# Redesigning a three-helix minibinder against a DUF4219 domain

Our target today is a DUF4219 domain-containing protein from Pentapetalae, and the binder is a minibinder of 63 residues. Both chains are numbered sequentially.

Target sequence: MEHGHSLVIPPHFDGNNYAYWKVRMKAFLKSIDERVWNSVEYGWEKPTTPVSEWQTSQKEAAAFNSKAMNAIFNAVSMEEFKRISNVEVAHTAWNILQTVHEGTKAVKINKLQQLITKFESIKMSDDESFDEFYAKLNDIVNSAYNLGEIYDQPKIVRKILRSLTEDFRPKVIVITESKDVDSIPVDELVGSL

Starting binder: MTERERVKAELHKLYEKYGDRFSPYEQSLYELLNYDDEIAPLFNDFELQMALNVIKRIKKELE

Predicted complex (target, then binder):
């Protein structure tokens, strides 16, 4: 096959699994030519002069950008295509896709970081019952679980014991002297308080 | 007629019909491909067909 050495189709992106697609697409762009990937990574600055006046090196740079755009447009679904259909510079198209799909990941990570901070800072106030405190703590733990953070039983137990008001100090002392804190189930601790 | 000549002819027909609605990418691509001796050899036949398919996809969406 005299003309068929480049029969590889770019990896398809339908809006799902962006991190996986990004790695494969980077490899595909490099497989065309490292300079194609360089136009995506470092950008291409379109000359302000007419194409008829461009030097050979400027024409080559434009061609590498065009190859990158061509591959990206052929990789994406129609929904993703609409986000970038008026973009001429491959660096810009790549960054739009990255911002859209990593921005969604960034919102999830920021929410998890907020939950982790709340877990560490929450304490039982003087004007709330233990049940009210535990409900708030449990809401934090459950919300973090839904985002992929799991607090093991000993960590939750230690958090409860260090977060109680002074009124609970005698009970805390008895519990820590009579039981191994690292082995107490949360529901057993809660029932003791 | 070579595959390259076929693609360029088809691209020219699209430019005549839709050229005032070409996107910046489509306009840039059309201009680059018209400089046959310096730029066209940088594109293989598959890449040229992919480029034509992109332009057809955009025009189909406009309809």
């Amino acid at each position: 096959m005299e003309h068929g050495h480049s029969l590889v189709i770019p990896p398809h992106f339908d809006g799902n699994n962006y991190a996986y697609w990004k790695v494969r697409m980077k490899a595909f762009l490099k497989s065309i030519d490292e300079r194609v990937w360089n136009s995506v990574e470092y950008g291409w600055e379109k000359p302000t002069t007419p194409v008829s006046e461009w030097q050979t090196s400027q024409k080559e740079a434009a061609a590498f950008n065009s190859k990158a755009m061509n591959a990206i447009f052929n990789a994406v679904s129609m929904e993703e295509f609409k986000r970038i259909s008026n973009v001429e510079v491959a660096h810009t198209a790549w960054n739009i896709l990255q911002t859209v799909h990593e921005g969604t990941k960034a919102v999830k990570i920021n929410k998890l970081q907020q939950l982790i901070t709340k877990f560490e800072s929450i304490k039982m106030s003087d004007d709330e019952s233990f049940d009210e405190f535990y409900a708030k703590l449990n809401d934090i733990v459950n919300s973090a679980y839904n985002l992929g953070e799991i607090y093991d039983q000993p960590k939750i137990v230690r958090k409860i014991l260090r977060s109680l008001t002074e009124d609970f100090r005698p009970k805390v002392i008895v519990i820590t002297e009579s039981k191994d804190v690292d082995s107490i189930p949360v529901d057993e601790l809660v029932g003791s308080l | 007629m070579t595959e390259r000549e076929r693609v360029k002819a088809e691209l020219h027909k699209l430019y005549e019909k839709y050229g005032d609605r070409f996107s910046p990418y489509e306009q840039s691509l059309y201009e680059l491909l018209n400089y046959d001796d310096e730029i066209a050899p940088l594109f293989n036949d598959f890449e040229l067909q992919m480029a034509l398919n992109v332009i057809k996809r955009i025009k189909k969406e406009l309809e």

The structures and outcomes here are all computed, not measured: they are what a structure prediction model expects, and real binding may differ.

The starting design meets a mostly helical face of the target. The face has greasy patches around Ala62, Ala63, Phe73, Met78 and Phe81, and polar or charged residues among them: Lys59, Glu60, Lys67, Asn70, Asn74 and Glu88. The binder covers it with its second, third and fourth helices and the loops between them. Each mutant below starts from the best design so far, which I call the template.

1. The binder is changed by serine 28 to asparagine, glutamate 31 to aspartate, phenylalanine 46 to glutamine and isoleucine 58 to methionine. What follows for predicted binding is a large enhancement, and all four substitutions enter the template. Binder Ser28 hydrogen-bonds to target Glu88; Asn28 keeps that bond and adds one to Lys46. Gln46 now packs on Val8, and Met58 reaches Phe73 and Ser85 as well as Phe81. Residue 31 only grazes Val51 either way. The extra polar partner at 28 may help, but the four shares cannot be separated.

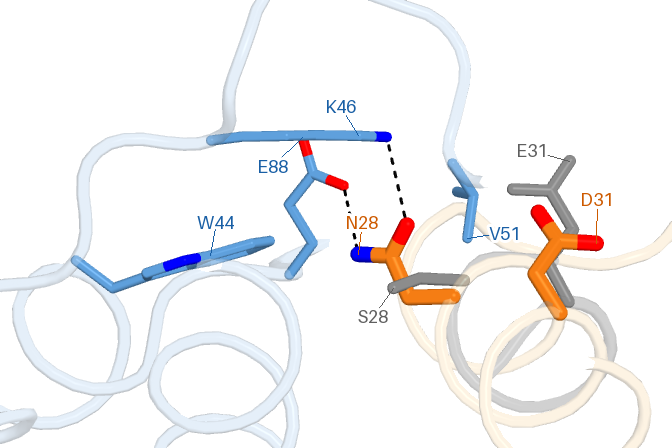
Close-up of serine 28 to asparagine and glutamate 31 to aspartate, with the old side chain gray, the new one orange and target residues Trp44, Lys46, Val51 and Glu88 blue. Only one of the repeated predictions is pictured each time, with dashes for its possible hydrogen bonds; the description keeps to bonds found in a majority of the models.

2. Predicted binding after phenylalanine 43 to glycine and methionine 50 to tyrosine is far worse than that of the template, which stands. In the template, binder Phe43, in a loop, lies against target Ala63, Ser66 and Lys67, while Met50 on helix 4 touches Asn74. With the substitutions, the model finds no placement it trusts. Glycine has no side chain to fill Phe43's place, which is a likely part of the loss.

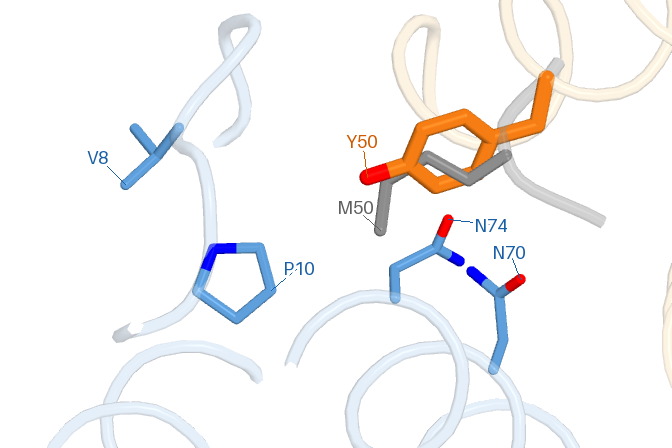
Close-up of methionine 50 to tyrosine, with target residues Val8, Pro10, Asn70 and Asn74.

3. For tyrosine 35 to arginine with asparagine 44 to alanine, binding to the target is predicted to be much lower, and the template is kept. Neither binder residue, both in loops, holds a steady contact with the target beforehand, and the mutant has no reliable pose to inspect. The contacts do not explain this result.

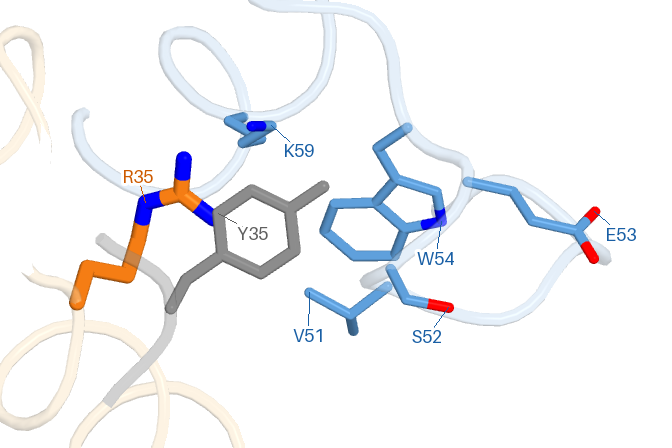
Close-up of tyrosine 35 to arginine, laid onto the earlier design's pose, with target residues Val51, Ser52, Glu53, Trp54 and Lys59.

4. The binder is changed by tyrosine 35 to glutamate, phenylalanine 43 to leucine, glutamine 46 to methionine and methionine 50 to leucine. What follows for binding is, by prediction, a severe impairment, so none is kept. Glu35 gains contact with target Val51 and Ser52, Met46 stays on Val8, and Leu50 stays on Asn74 and adds a backbone hydrogen bond to it. Leu43, however, keeps only Lys67, losing Ala63 and Ser66. The smaller side chain probably covers less of that patch, though the other changes may matter too.

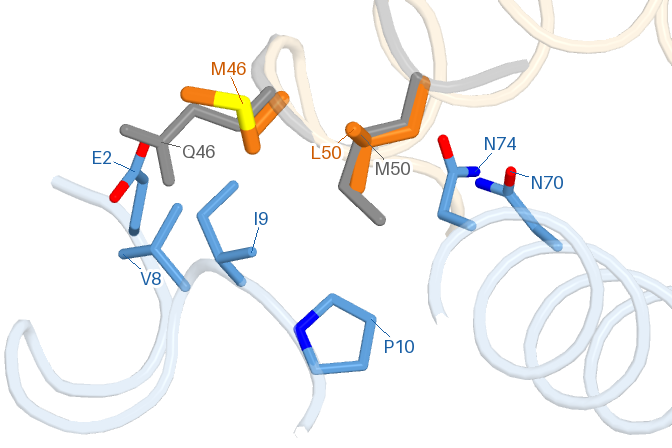
Close-up of methionine 50 to leucine and glutamine 46 to methionine, with target residues Glu2, Val8, Ile9, Pro10, Asn70 and Asn74.

5. Binding of the binder after tyrosine 35 to glutamate, phenylalanine 43 to alanine and arginine 57 to glutamine is predicted to be far worse than that of the template, which remains. Ala43 only grazes target Lys67. On helix 4, Arg57 hydrogen-bonds to the backbone of Phe73 and Val76 and packs on Met78 and Phe81; Gln57 keeps Met78 alone. Glutamine is shorter and uncharged, which may be why it cannot replace arginine here. The losses at 43 and 57 come together, so neither can be blamed alone.

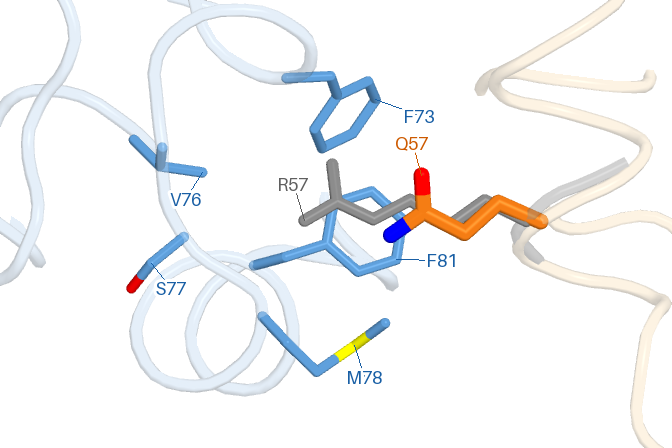
Close-up of arginine 57 to glutamine, with target residues Phe73, Val76, Ser77, Met78 and Phe81.

6. For methionine 50 to arginine with valine 54 to threonine, binding to the target is predicted to be higher, and both substitutions join the template. Arg50 gives up Met50's packing on target Asn74 and merely brushes Leu7, Val8 and Asn70. Thr54 still packs on Phe73 and now hydrogen-bonds to Asn70 and Asn74. Threonine's hydroxyl plausibly suits that polar pair. Around Lys59, Glu38 gains a salt bridge while Asp36 loses one, so the change there is mixed.

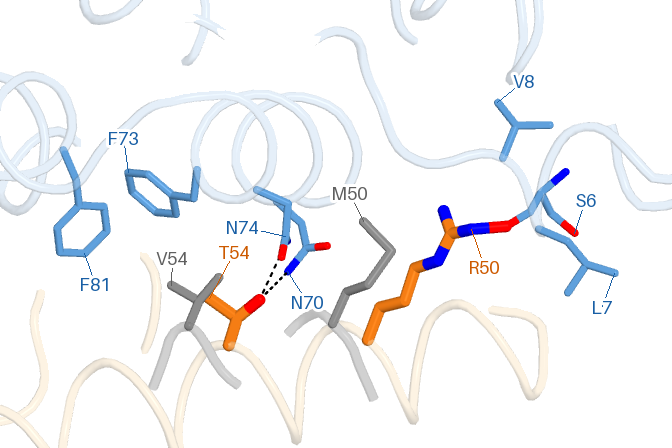
Close-up of methionine 50 to arginine and valine 54 to threonine, with target residues Ser6, Leu7, Val8, Asn70, Phe73, Asn74 and Phe81.

7. The binder is changed by serine 23 to asparagine, leucine 42 to isoleucine and phenylalanine 43 to methionine. What follows for predicted binding is a severe impairment, and the template is unchanged. Ser23 sits at the edge, near target Ser85 and Asn86. Leu42, on helix 3, packs on Lys59, Glu60 and Ala63, and its backbone hydrogen-bonds to Lys67. The mutant yields no dependable pose. Swapping Phe43's flat ring for a flexible chain may contribute, but nothing isolates it.

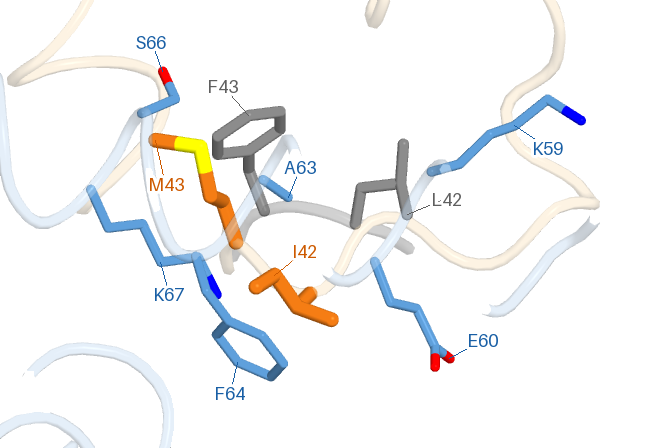
Close-up of leucine 42 to isoleucine and phenylalanine 43 to methionine, laid onto the earlier design's pose, with target residues Lys59, Glu60, Ala63, Phe64, Ser66 and Lys67.

8. Binding after asparagine 28 to glycine, leucine 32 to isoleucine, phenylalanine 43 to leucine and arginine 57 to lysine is predicted to be far worse than that of the template, which holds. Asn28 bonds to target Lys46 and Glu88, Leu32 packs on Lys59, Ala62 and Ala63, and Arg57 bonds to the backbone of Phe73. No trustworthy arrangement replaces these contacts. Glycine cannot supply the side-chain hydrogen bonds of Asn28, one probable cost among four.

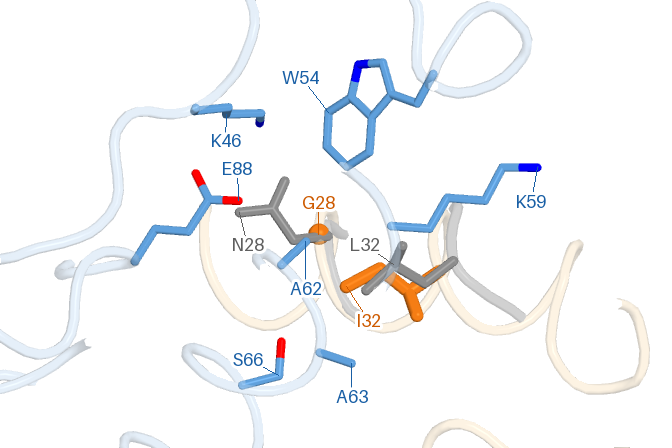
Close-up of leucine 32 to isoleucine and asparagine 28 to glycine, with target residues Lys46, Trp54, Lys59, Ala62, Ala63, Ser66 and Glu88.

9. For proline 24 to glutamate, glutamate 38 to asparagine, leucine 42 to alanine and glutamate 61 to valine, binding to the target is predicted to be much lower, and all four are dropped. Pro24 packs on target Asn86 and Glu88, Glu38 pairs with Lys59, and Glu61 packs on Met78. The model settles on no pose for the mutant. Alanine at 42 is smaller than leucine and probably covers less of Lys59, Glu60 and Ala63.

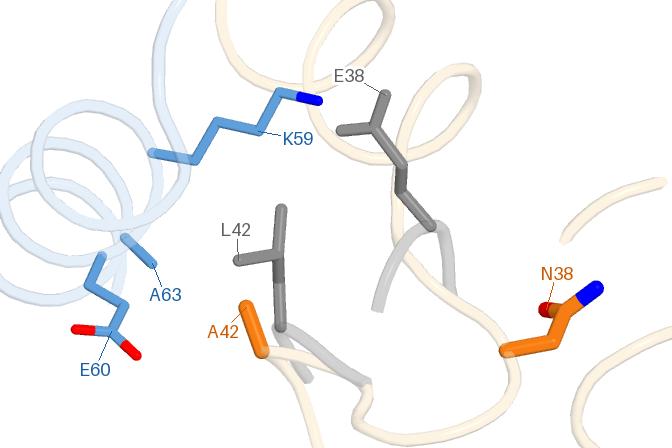
Close-up of leucine 42 to alanine and glutamate 38 to asparagine, with target residues Lys59, Glu60 and Ala63.

10. The binder is changed by aspartate 31 to phenylalanine, phenylalanine 43 to tryptophan and methionine 58 to tryptophan. What follows for binding is, as modelled, a severe impairment, and the template stays. Asp31 packs on target Val51, Phe43 on Ala63, Ser66 and Lys67, and Met58 on Phe81. All three replacements are bulkier, and the site may not have room for them; with the pose uncertain, that is only a guess.

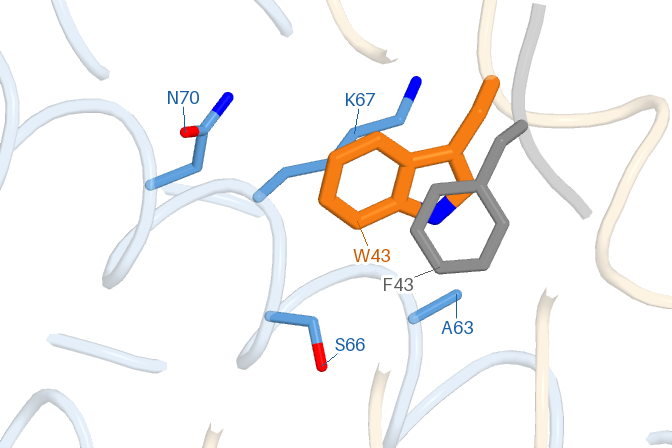
Close-up of phenylalanine 43 to tryptophan, with target residues Ala63, Ser66, Lys67 and Asn70.

11. Binding after leucine 29 to glutamate, leucine 42 to alanine and arginine 57 to glutamine is predicted to be far worse than that of the template, which carries on. Leu29 only skims target Ser66. Leu42 and Arg57 hold the contacts already described, and the mutant has no confident placement. The loss of bulk at 42 and of charge at 57 may both count, but they are not separated.

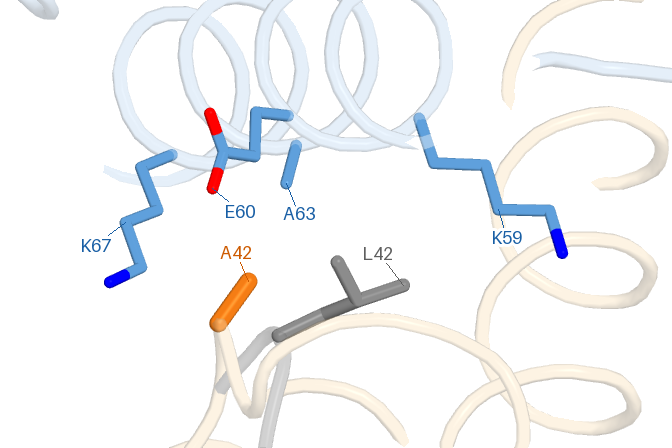
Close-up of leucine 42 to alanine, with target residues Lys59, Glu60, Ala63 and Lys67.

12. For tyrosine 25 to histidine, tyrosine 35 to alanine and glutamate 61 to leucine, binding to the target is predicted to be higher, and all three join the template. His25 keeps Tyr25's packing on target Ser66, Met69 and Phe73 and its hydrogen bond to Asn70, and adds Glu88. Ala35 retains Lys59 but drops Val51 and Ser52. Leu61 packs on Phe81 and Lys82 as well as Met78. A greasy side chain probably suits Met78 and Phe81 better than a charged one, though the gain belongs to the set.

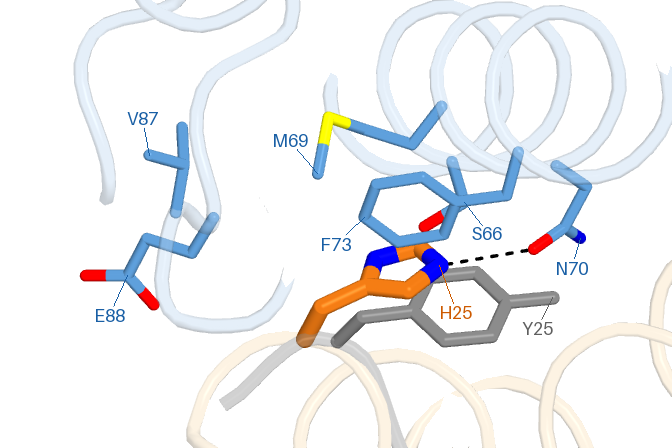
Close-up of tyrosine 25 to histidine, with target residues Ser66, Met69, Asn70, Phe73, Val87 and Glu88.

13. The binder is changed by proline 41 to isoleucine, asparagine 44 to aspartate and glutamate 47 to serine. What follows for predicted binding is enhancement, and the template takes up all three. Residues 41 and 44 have no steady target contact before or after. Ser47 loses Glu47's salt bridge with target Lys67 and only grazes it. Elsewhere, Asp36 regains a salt bridge with Lys59 and Glu38 a hydrogen bond to Thr56, while Leu42 loses some packing. The contacts offer no clear reason for the gain.

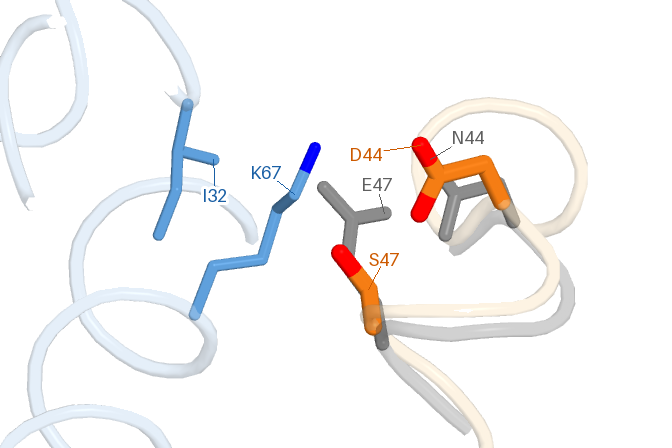
Close-up of glutamate 47 to serine and asparagine 44 to aspartate, with target residues Ile32 and Lys67.

14. Binding after leucine 32 to valine, glutamine 46 to phenylalanine and arginine 57 to glutamine is predicted to be far worse than that of the template, which is retained. Leu32 packs on target Lys59, Ala62 and Ala63, Gln46 on Leu7 and Val8, and Arg57 bonds to the backbone of Phe73 and Val76. No reliable pose shows what takes their place. Valine is smaller than leucine, so thinner packing at 32 is one possible cost.

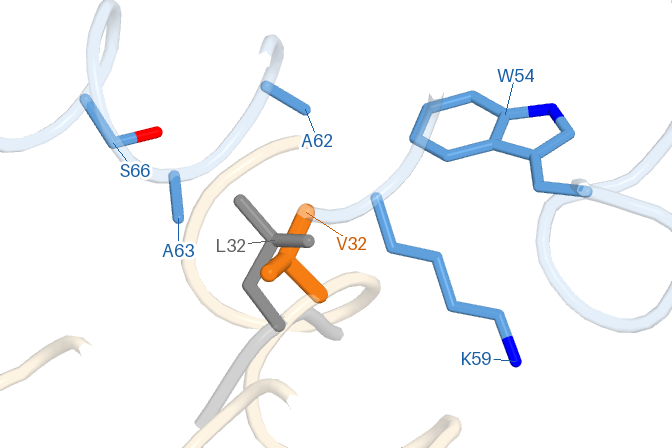
Close-up of leucine 32 to valine, with target residues Trp54, Lys59, Ala62, Ala63 and Ser66.

15. For leucine 32 to serine, leucine 42 to aspartate and arginine 50 to tyrosine, binding to the target is predicted to be much lower, and none is adopted. Arg50 by now has a firmer role: its side chain bonds to the backbone of target Val8 and packs on Val8, Ala71 and Asn74. The mutant's pose is unresolved. Aspartate at 42 would bring negative charge towards Glu60, a likely mismatch.

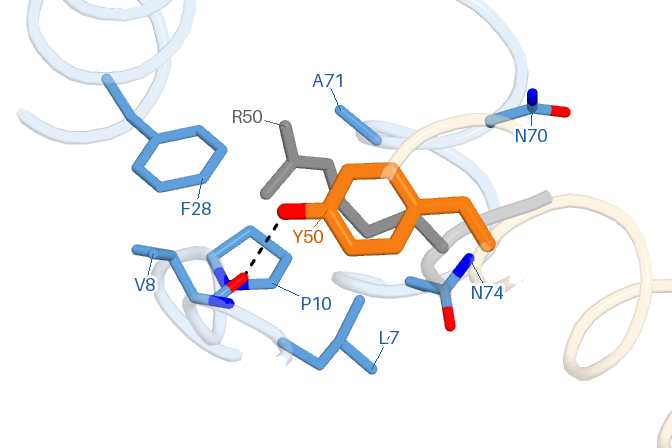
Close-up of arginine 50 to tyrosine, with target residues Leu7, Val8, Pro10, Phe28, Asn70, Ala71 and Asn74.

16. The binder is changed by leucine 32 to isoleucine and glutamate 38 to lysine. What follows for binding is, by prediction, a severe impairment, leaving the template as it was. Glu38 hydrogen-bonds to target Thr56, close to Lys59. Lysine there reverses the charge and probably sets two positive groups near each other. Isoleucine 32 shares the blame to an unknown degree, as the model gives no settled pose.

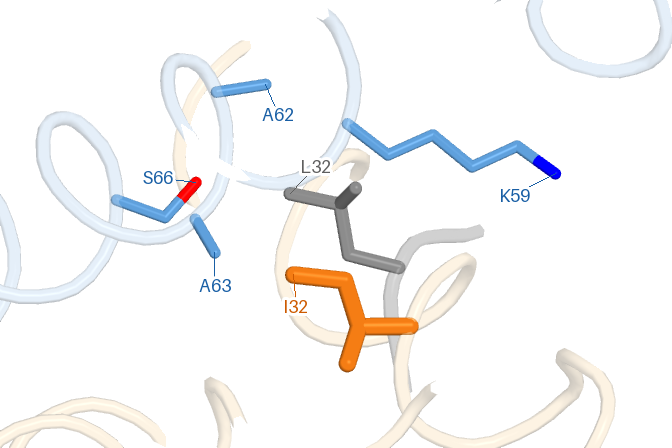
Close-up of leucine 32 to isoleucine, laid onto the earlier design's pose, with target residues Lys59, Ala62, Ala63 and Ser66.

17. Binding after glutamine 49 to arginine, alanine 51 to histidine, arginine 57 to alanine and leucine 61 to glutamine is predicted to be far worse than that of the template, which persists. Gln49 packs on target Val8, Ala51 grazes Asn70, and Leu61 packs on Met78, Phe81 and Lys82. The mutant has no confident pose. Alanine at 57 cannot make arginine's side-chain hydrogen bonds, probably one cause among several.

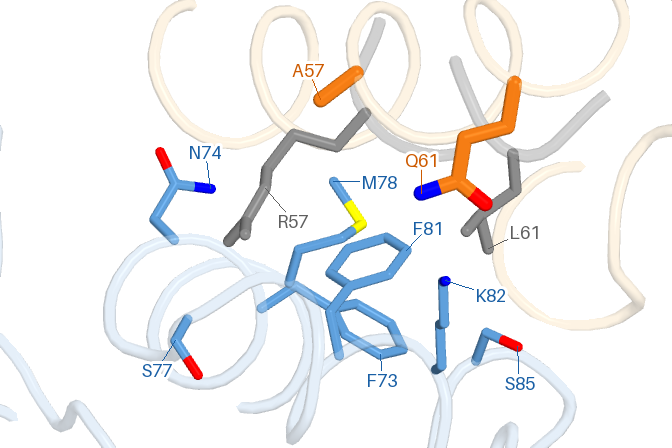
Close-up of arginine 57 to alanine and leucine 61 to glutamine, laid onto the earlier design's pose, with target residues Phe73, Asn74, Ser77, Met78, Phe81, Lys82 and Ser85.

18. For aspartate 36 to alanine with leucine 61 to tyrosine, binding to the target is predicted to be much lower, and the template is not replaced. Asp36 forms a salt bridge with target Lys59, and alanine, being uncharged, cannot. That is a plausible cost, but Leu61's packing is disturbed at the same time, and no dependable pose tells the two apart.

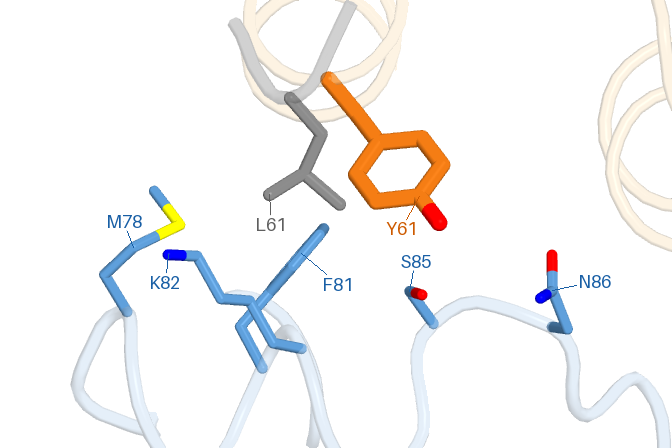
Close-up of leucine 61 to tyrosine, laid onto the earlier design's pose, with target residues Met78, Phe81, Lys82, Ser85 and Asn86.

The best design overall is therefore the thirteenth mutant, with twelve substitutions and a predicted binding far better than the start.

Final binder: MTERERVKAELHKLYEKYGDRFSPHEQNLYDLLNADDEIAILFDDQSLQRALNTIKRMKKLLE

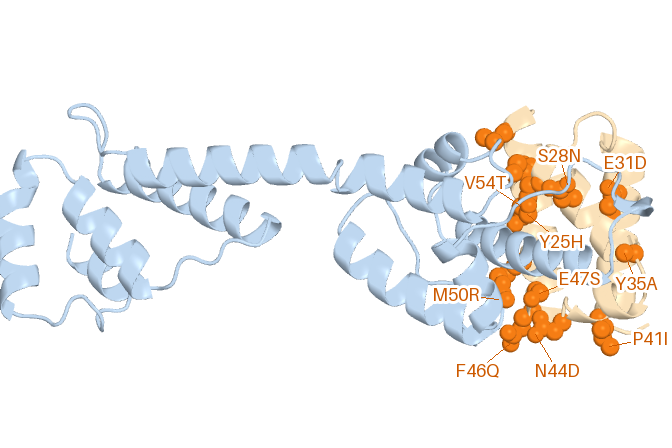
The whole final complex, with the target pale blue, the binder pale orange and the side chains that differ from the start shown as orange spheres.

## What this target wants from a binder

The predictions favor a greasy core framed by matched polar contacts. Phenylalanine at 43 covers Ala63, Ser66 and Lys67; smaller, more flexible and bulkier replacements all sit in mutants that fare far worse. Leucine at 32 and 42 follows the same pattern, even against isoleucine. Arginine at 57, reaching the backbone of Phe73 and Val76, is not matched by glutamine, lysine or alanine. None of these was changed alone, so each lesson is strong in repetition but not proven in isolation.

Around that core, asparagine at 28 suits Lys46 and Glu88, threonine at 54 suits Asn70 and Asn74, and histidine at 25 serves both Asn70 and the greasy surface beside it. Leucine at 61 fits Met78 and Phe81, and arginine at 50 fits Val8 and Asn74, where tyrosine and leucine appear only in losing sets. Near Lys59, acidic residues at 36 and 38 look sensible. The salt bridge from 47 to Lys67 seems dispensable, at least alongside the changes made with it.

What to avoid, on these predictions, is trimming or swapping the core residues, placing positive charge near Lys59, and placing negative charge near Glu60. Positions 35 and 44 are a caution: they touch the target little, yet changes there accompany both gains and heavy losses, and contacts alone do not say why.